# Fitting a minibinder to a JAB domain protein

This site poses a problem of mixed chemistry: exposed leucines and isoleucines lie among charged and polar groups. A binder must cover the greasy surface while compensating any polar group it takes away from water. The target is a JAB domain-containing protein from Xanthomonadaceae, and the binder has 80 residues. All structures here are computed, and each effect on binding is a judgement drawn from a modelled interface, not a measurement.

Target: MGDPDSCGAYFRLRLGNEEREHFEAAFLDSRNRLIATERLFSGTIDGAQVSPRIVAQRALALNATAVVLAHNHPSGHPEPSSADRAITAHLKDILQILDVRLLDHFVVTADQAVSLAVRGML

Starting binder: QSFKKMMKSMMEVIKEVDDPEFLKQLLKKFYKKLKKSGDLKAHKKEFKKHFKAALKAKDDNPELREIILEFLEELEKELN

A model of the two together, with the target as the first chain:
Amino acid sequence: MGDPDSCGAYFRLRLGNEEREHFEAAFLDSRNRLIATERLFSGTIDGAQVSPRIVAQRALALNATAVVLAHNHPSGHPEPSSADRAITAHLKDILQILDVRLLDHFVVTADQAVSLAVRGML
Amino acid sequence: QSFKKMMKSMMEVIKEVDDPEFLKQLLKKFYKKLKKSGDLKAHKKEFKKHFKAALKAKDDNPELREIILEFLEELEKELN
């Protein structure tokens, strides 16, 4: 998981053609090597929030030191919503308390992966 | 981040916790972070107030309550 383009391509392969919304986390070790990628939530993310407890719990269980988040927009609209940005900021604060770095959050469609970090939204 | 923001975020997670082992890990990491920053000493009363409220939120779960009580006992030793 070396750079935003490689990471975005990875999540496009996993999520880009999904018909429903899914929220995934890639958990990384201290050398930023992938420990595991887990699909933590499925269903409408509109107005609903991913449970910060679940992300924190999995990060600690896997001894992760960093996390990359991703979710898809089946509509094909790749722009991060205000809700996407709010949950990202919220998760970042919680993970920081646990000394887990939130490296990025990708919004994925069939033909794009938009990095919140590149957009200055992280 | 500020102590207020950290406490709010942490209480939100604790409110939703249903796994004793995760709660133990969570409290251990939070305690260490606050101890290093000096925020425990500076915000002693507010810290205790939030965790007493967490005990009430877990009225229905004796195992989780005991974990929070043991954490508060350790906190009292450190702050006294």

Each mutant is built on the best design so far and compared with it.

## The polar rim and the second helix

Binder Glu12, in the first helix, hydrogen-bonds to target His90. Is it true that E12L would leave predicted binding unaffected?

Prediction: No, binding would drop. Leu12 hardly reaches His90, so the mutant probably gives up a hydrogen bond for little packing in return.

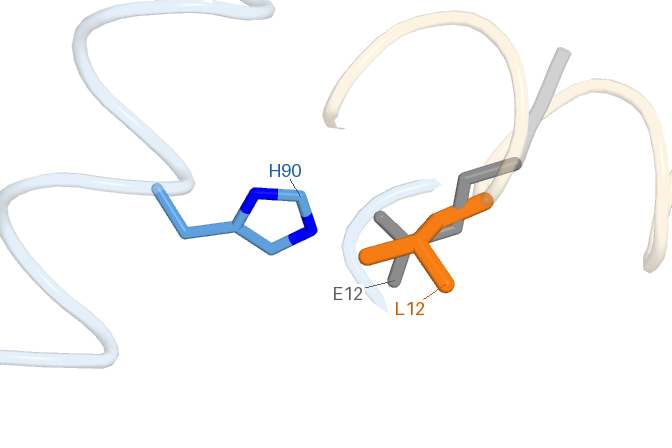
E12L beside target His90, with the old side chain gray, the new one orange and target residues blue. Each close-up shows one of several predicted models, with close polar atoms joined by dashes; some don't hold up in repeat predictions, and the text doesn't count them.

Binder Lys5 lies against target Asp93 and forms a salt bridge with it. Does K5F improve predicted binding?

Prediction: No, binding declines sharply. Phe5 only grazes Asp93, and an aromatic ring seems a poor substitute for a positive charge beside a carboxylate.

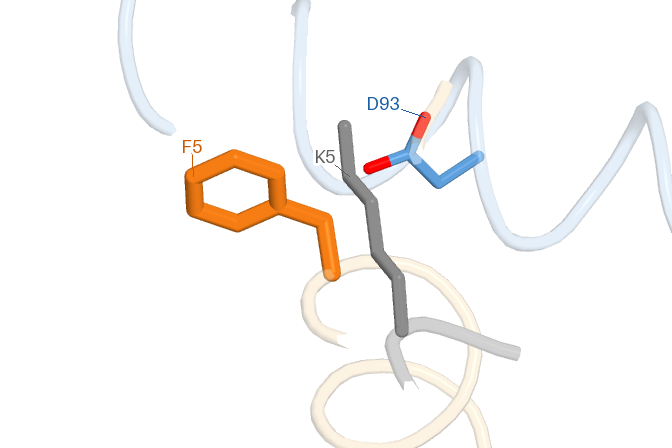
K5F beside target Asp93.

Binder Glu16 hydrogen-bonds to target Ser51 and the Arg53 backbone and packs against Arg53, while Lys29 rests on target Leu60 and Leu98. How do E16D and K29R together affect the computed favourability of binding?

Prediction: It goes up, and both edits are carried forward. Asp16 keeps the Arg53 contacts but loses Ser51 in this model. Arg29 leaves Leu60, stays on Leu98 and hydrogen-bonds to its backbone. Binder Gln1 also gains a bond to the target's Asp93 backbone. These bonds may help, but neither edit can be credited alone.

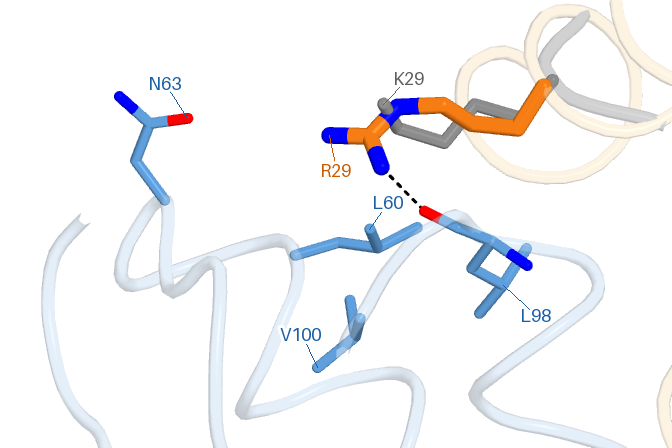
K29R with target Leu60, Asn63, Leu98 and Val100.

Binder Asp18, in the loop after the first helix, forms a salt bridge with target Arg53. After D18N, is the binder expected to attach better?

Prediction: No, about as before, so Asp18 stays. Asn18 has little contact with Arg53, while binder Phe22 settles against it. The bridge appears dispensable, perhaps because water competes for it.

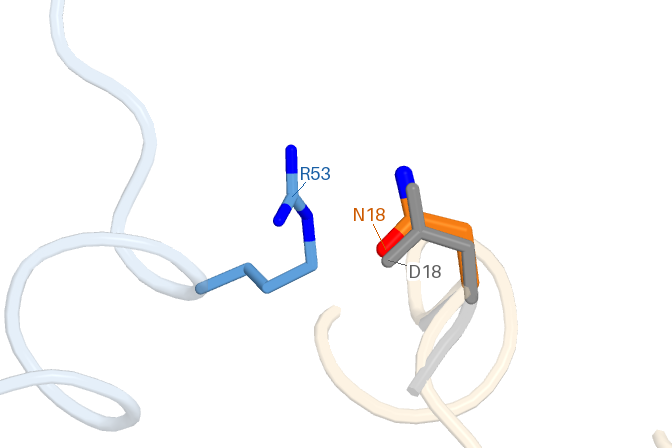
D18N beside target Arg53.

Binder Arg29, in the second helix, packs against target Leu98 and bonds to its backbone. Would R29L leave predicted binding unchanged?

Prediction: No, binding would drop steeply. Leu29 packs against both Leu60 and Leu98 but offers no side-chain hydrogen bond. Greasy contact alone apparently cannot replace a long chain with a polar, charged tip.

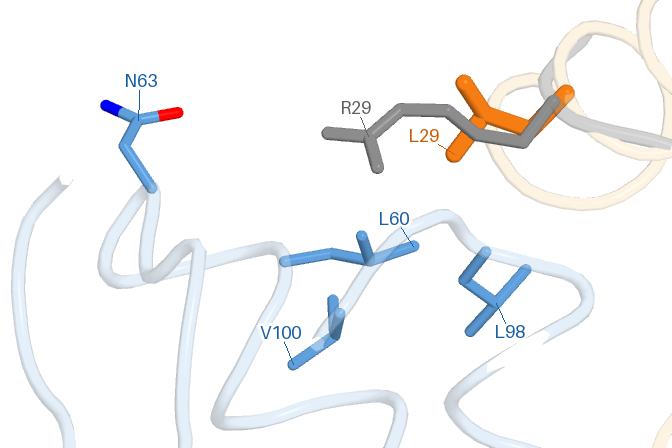
R29L with target Leu60, Asn63, Leu98 and Val100.

## The loop and the first helix

Binder Val17, in the loop, only brushes target Arg53. Does the V17Y version have better predicted binding?

Prediction: No, binding declines greatly. The mutant cannot be placed reliably on the target, so contacts offer no explanation. The large ring may disturb the loop.

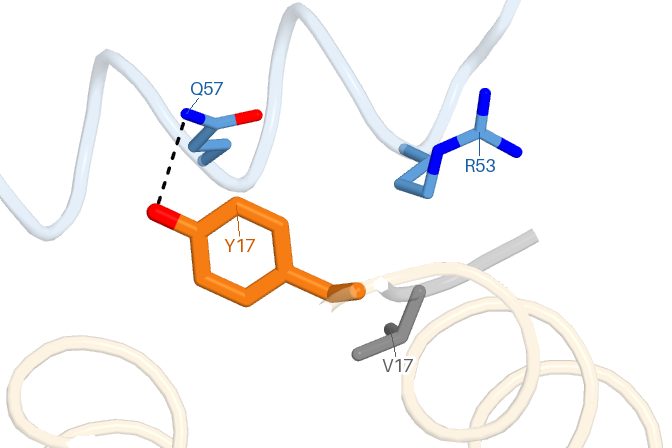
V17Y near target Arg53 and Gln57.

Binder Ser9 lightly touches target Asp93, Ile94 and Ile97, Val17 skims Arg53, and Phe30 skims Ile97. How do S9A, V17N and F30Y affect the computed favourability of binding?

Prediction: It goes far down. Ala9 makes only faint contacts, while Asn17 packs against Arg53 and Tyr30 against Ile97. Binder Asp16 loses its packing on Arg53, Asp18 its salt bridge and Gln1 its hydrogen bond. Those losses may contribute, but no single edit can be blamed.

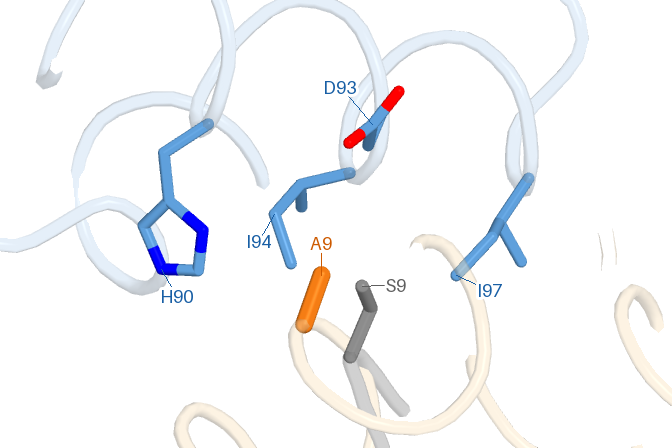
S9A with target His90, Asp93, Ile94 and Ile97.

Gln1, at the binder's tip, hydrogen-bonds to the backbone of target Asp93. After Q1M, is the binder expected to attach better?

Prediction: Yes, it attaches better, and Met1 is carried forward. It lies across Asp93, Gln96 and Ile97, and this flexible nonpolar cover probably outweighs an exposed hydrogen bond. Binder Phe22 also regains Arg53, while the Asp18 salt bridge lapses.

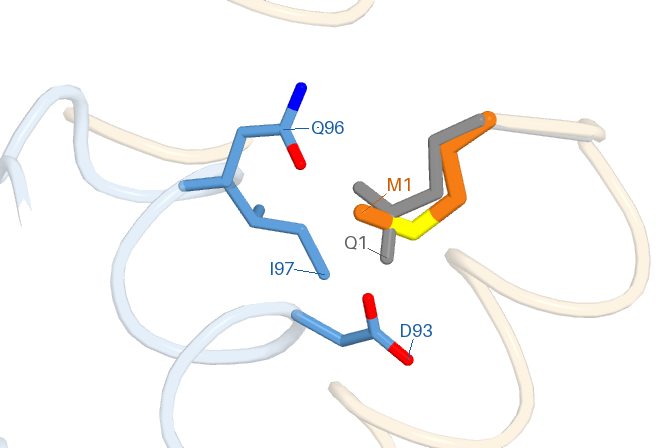
Q1M with target Asp93, Gln96 and Ile97.

## Across the leucine and isoleucine patch

Binder Glu12 bonds to target His90, Arg29 bonds to and packs against Leu98, and Phe30 rests on Ile97. Is it true that E12A, R29M and F30Y would leave predicted binding unaffected?

Prediction: No, binding would fall a long way. No dependable bound arrangement emerges. Removing two hydrogen-bonding side chains fits the earlier results at positions 12 and 29, though Tyr30 could also contribute.

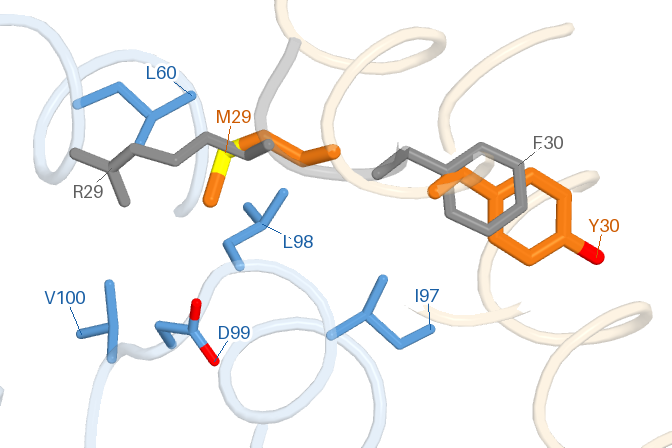
R29M and F30Y with target Leu60, Ile97, Leu98, Asp99 and Val100.

Binder Gln25 rests on target Leu60, and Arg29 holds Leu98. Binder Lys33 packs against Ile97, bonds to the Gln96 backbone and forms a salt bridge with Asp99. Do Q25D, R29K and K33M improve predicted binding?

Prediction: No, binding declines heavily. Asp25 scarcely reaches Leu60, Lys29 packs against Leu60 and Leu98 without the backbone bond, and Met33 keeps only Ile97. The lost polar links are a plausible cause, although the edits are not separated.

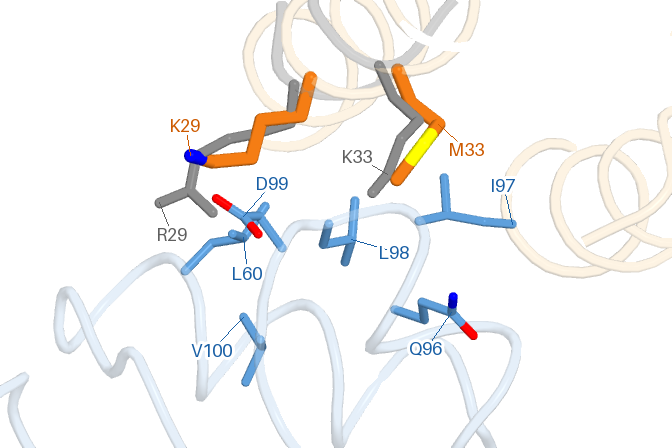
R29K and K33M with target Leu60 and the stretch from Gln96 to Val100.

## Around target Arg53

In the best design so far, binder Asp16 hydrogen-bonds to target Ser51 and the Arg53 backbone, and also packs against Arg53 and pairs with its charge. How does D16L affect the computed favourability of binding?

Prediction: It goes down sharply. Leu16 retains only the packing. Though similar in size to aspartate, it can neither accept side-chain hydrogen bonds nor balance arginine's charge, which likely explains the loss.

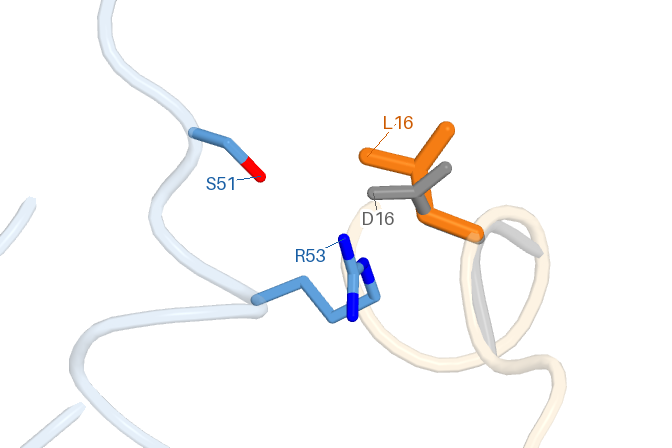
D16L with target Ser51 and Arg53.

Binder Phe22, in the second helix, sits against target Arg53, Ala56, Gln57 and Leu60. After F22Y, is the binder expected to attach better?

Prediction: No, it attaches far less well. Tyr22 keeps these neighbours and even bonds to the Arg53 backbone, but binder Asp16 loses Ser51. The contacts do not fully explain so large a drop; the hydroxyl may be costly to bury or may crowd the site.

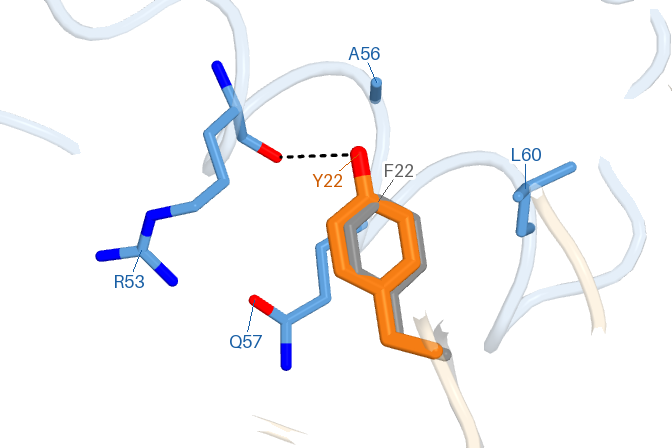
F22Y with target Arg53, Ala56, Gln57 and Leu60.

Binder Val17 skims target Arg53, Phe22 covers the surface from Arg53 to Leu60, and Arg29 holds Leu98. Would V17L, F22H and R29L leave predicted binding unchanged?

Prediction: No, binding would drop greatly, and the docking is too uncertain to read contacts. R29L was already very costly alone, so the other edits cannot be judged.

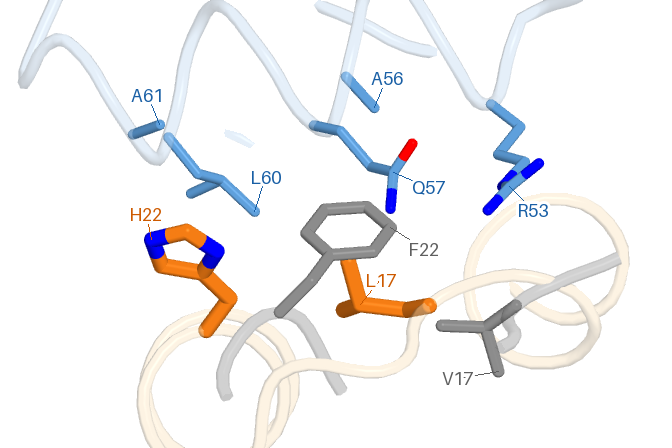
F22H and V17L with target Arg53, Ala56, Gln57, Leu60 and Ala61.

## Near target Ile97 and Leu60

Binder Met10 packs against target Ile97. Does the M10I version have improved predicted binding?

Prediction: No, binding is on a par, and Met10 stays. Ile10 makes the same contact, suggesting that either nonpolar shape serves. The binder's Asp18 bridge to Arg53 returns without evident benefit.

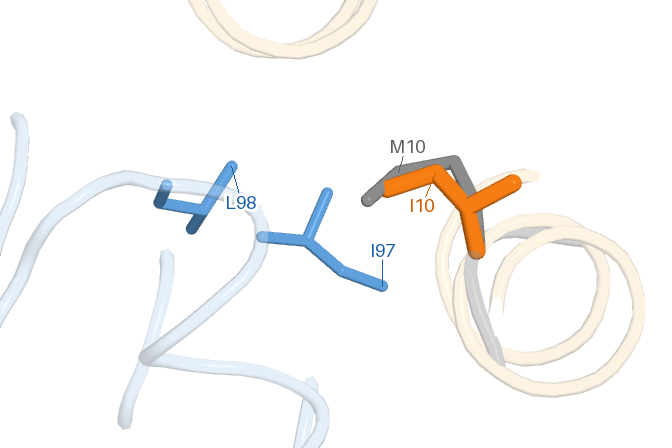
M10I with target Ile97 and Leu98.

Binder Gln25 lies on target Leu60, whereas binder Asn61 has no steady contact with the target. How do Q25M and N61D affect the computed favourability of binding?

Prediction: It is essentially unaffected, and the mutant is set aside. Met25 still lies on Leu60, and Asp61 makes no lasting contact. Glutamine's carbon chain may already supply enough cover.

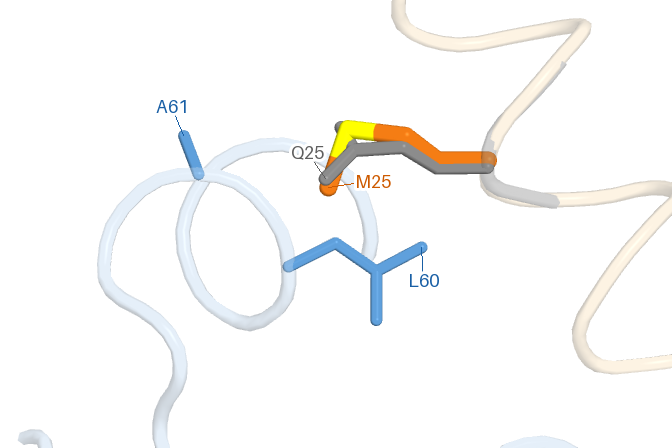
Q25M with target Leu60 and Ala61.

Binder Asp19 grazes target Gln57, while Lys33 engages Gln96, Ile97 and Asp99. After D19S and K33E, is the binder expected to attach better?

Prediction: No, it attaches less well. Ser19 still grazes Gln57, but Glu33 loses the hydrogen bond and salt bridge and only skims Gln96 and Ile97. Reversing the charge near Asp99 is the likelier cause, though it is not tested alone.

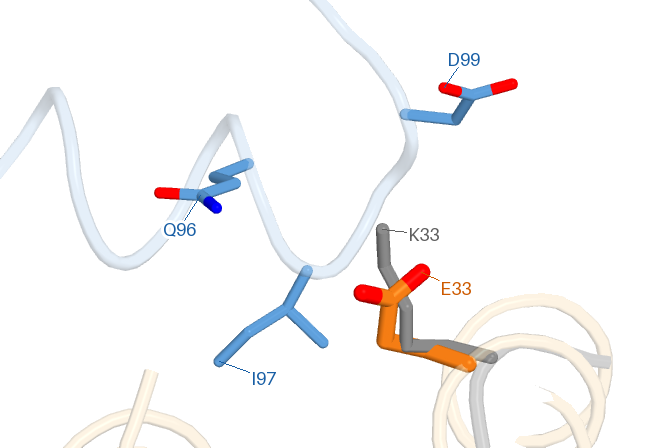
K33E with target Gln96, Ile97 and Asp99.

Binder Ser9 only brushes target Asp93, Ile94 and Ile97, and binder His50, in the third helix, and Asn61 make no steady target contact. Is it true that S9L, H50Y and N61D would leave predicted binding unaffected?

Prediction: No, binding would rise, and all three edits are kept. Leu9 packs against Asp93, Ile94 and Ile97, while Tyr50 and Asp61 still lack steady contacts. Binder Asp18 regains its bridge, and Met1 slips off Gln96. Leucine filling space beside the isoleucines is the likeliest reason, but indirect effects of the other edits remain possible.

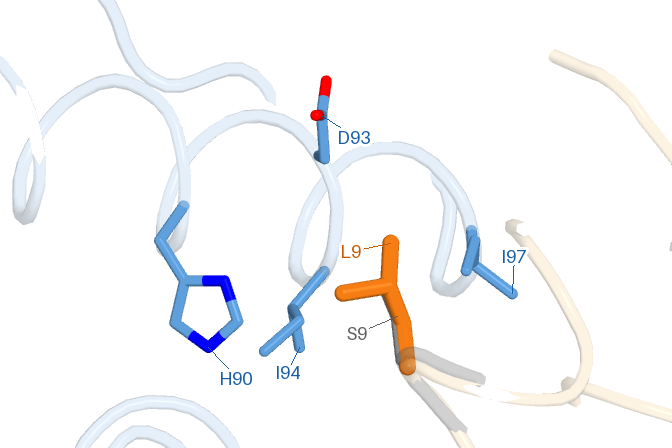
S9L with target His90, Asp93, Ile94 and Ile97.

## What this target wants from a binder

The best design overall carries Q1M, S9L, E16D, K29R, H50Y and N61D. Its interface is confidently modelled, and it is predicted to bind far better than the start.

Final binder: MSFKKMMKLMMEVIKDVDDPEFLKQLLKRFYKKLKKSGDLKAHKKEFKKYFKAALKAKDDDPELREIILEFLEELEKELN

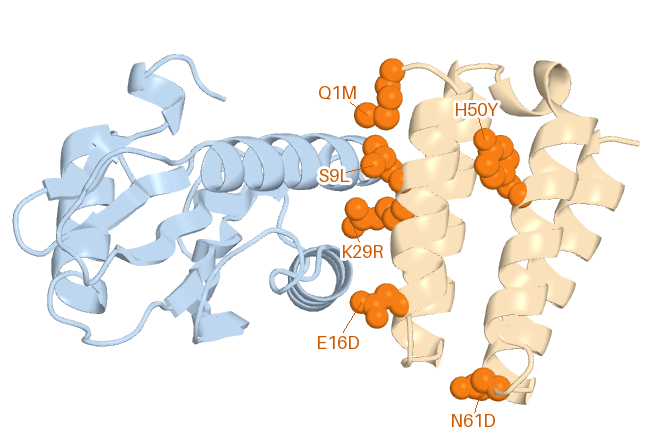
The final complex, with the target pale blue, the binder pale orange and side chains that differ from the start as orange spheres.

The predictions favor a nonpolar centre. Binder Met1, Met6, Leu9, Met10 and Phe30 gather around target Ile97, Leu9 and Val13 cover Ile94, and Leu26 covers Leu98. Binder Phe22 suits the surface between target Arg53 and Leu60. Position 10 accepts isoleucine, and position 25 appears to accept methionine.

Around that centre, they favor matched polar partners: binder Lys5 for target Asp93, Glu12 for His90, Asp16 for Ser51 and Arg53, Arg29 for the Leu98 backbone, and probably Lys33 for Asp99. The Asp18 salt bridge seems optional.

They disfavor nonpolar replacements at binder positions 5, 12, 16 and 29, tyrosine at 17 or 22, and probably a negative charge at 33. Added nonpolar bulk looks most promising beside the target's isoleucines, provided these polar partners stay in place.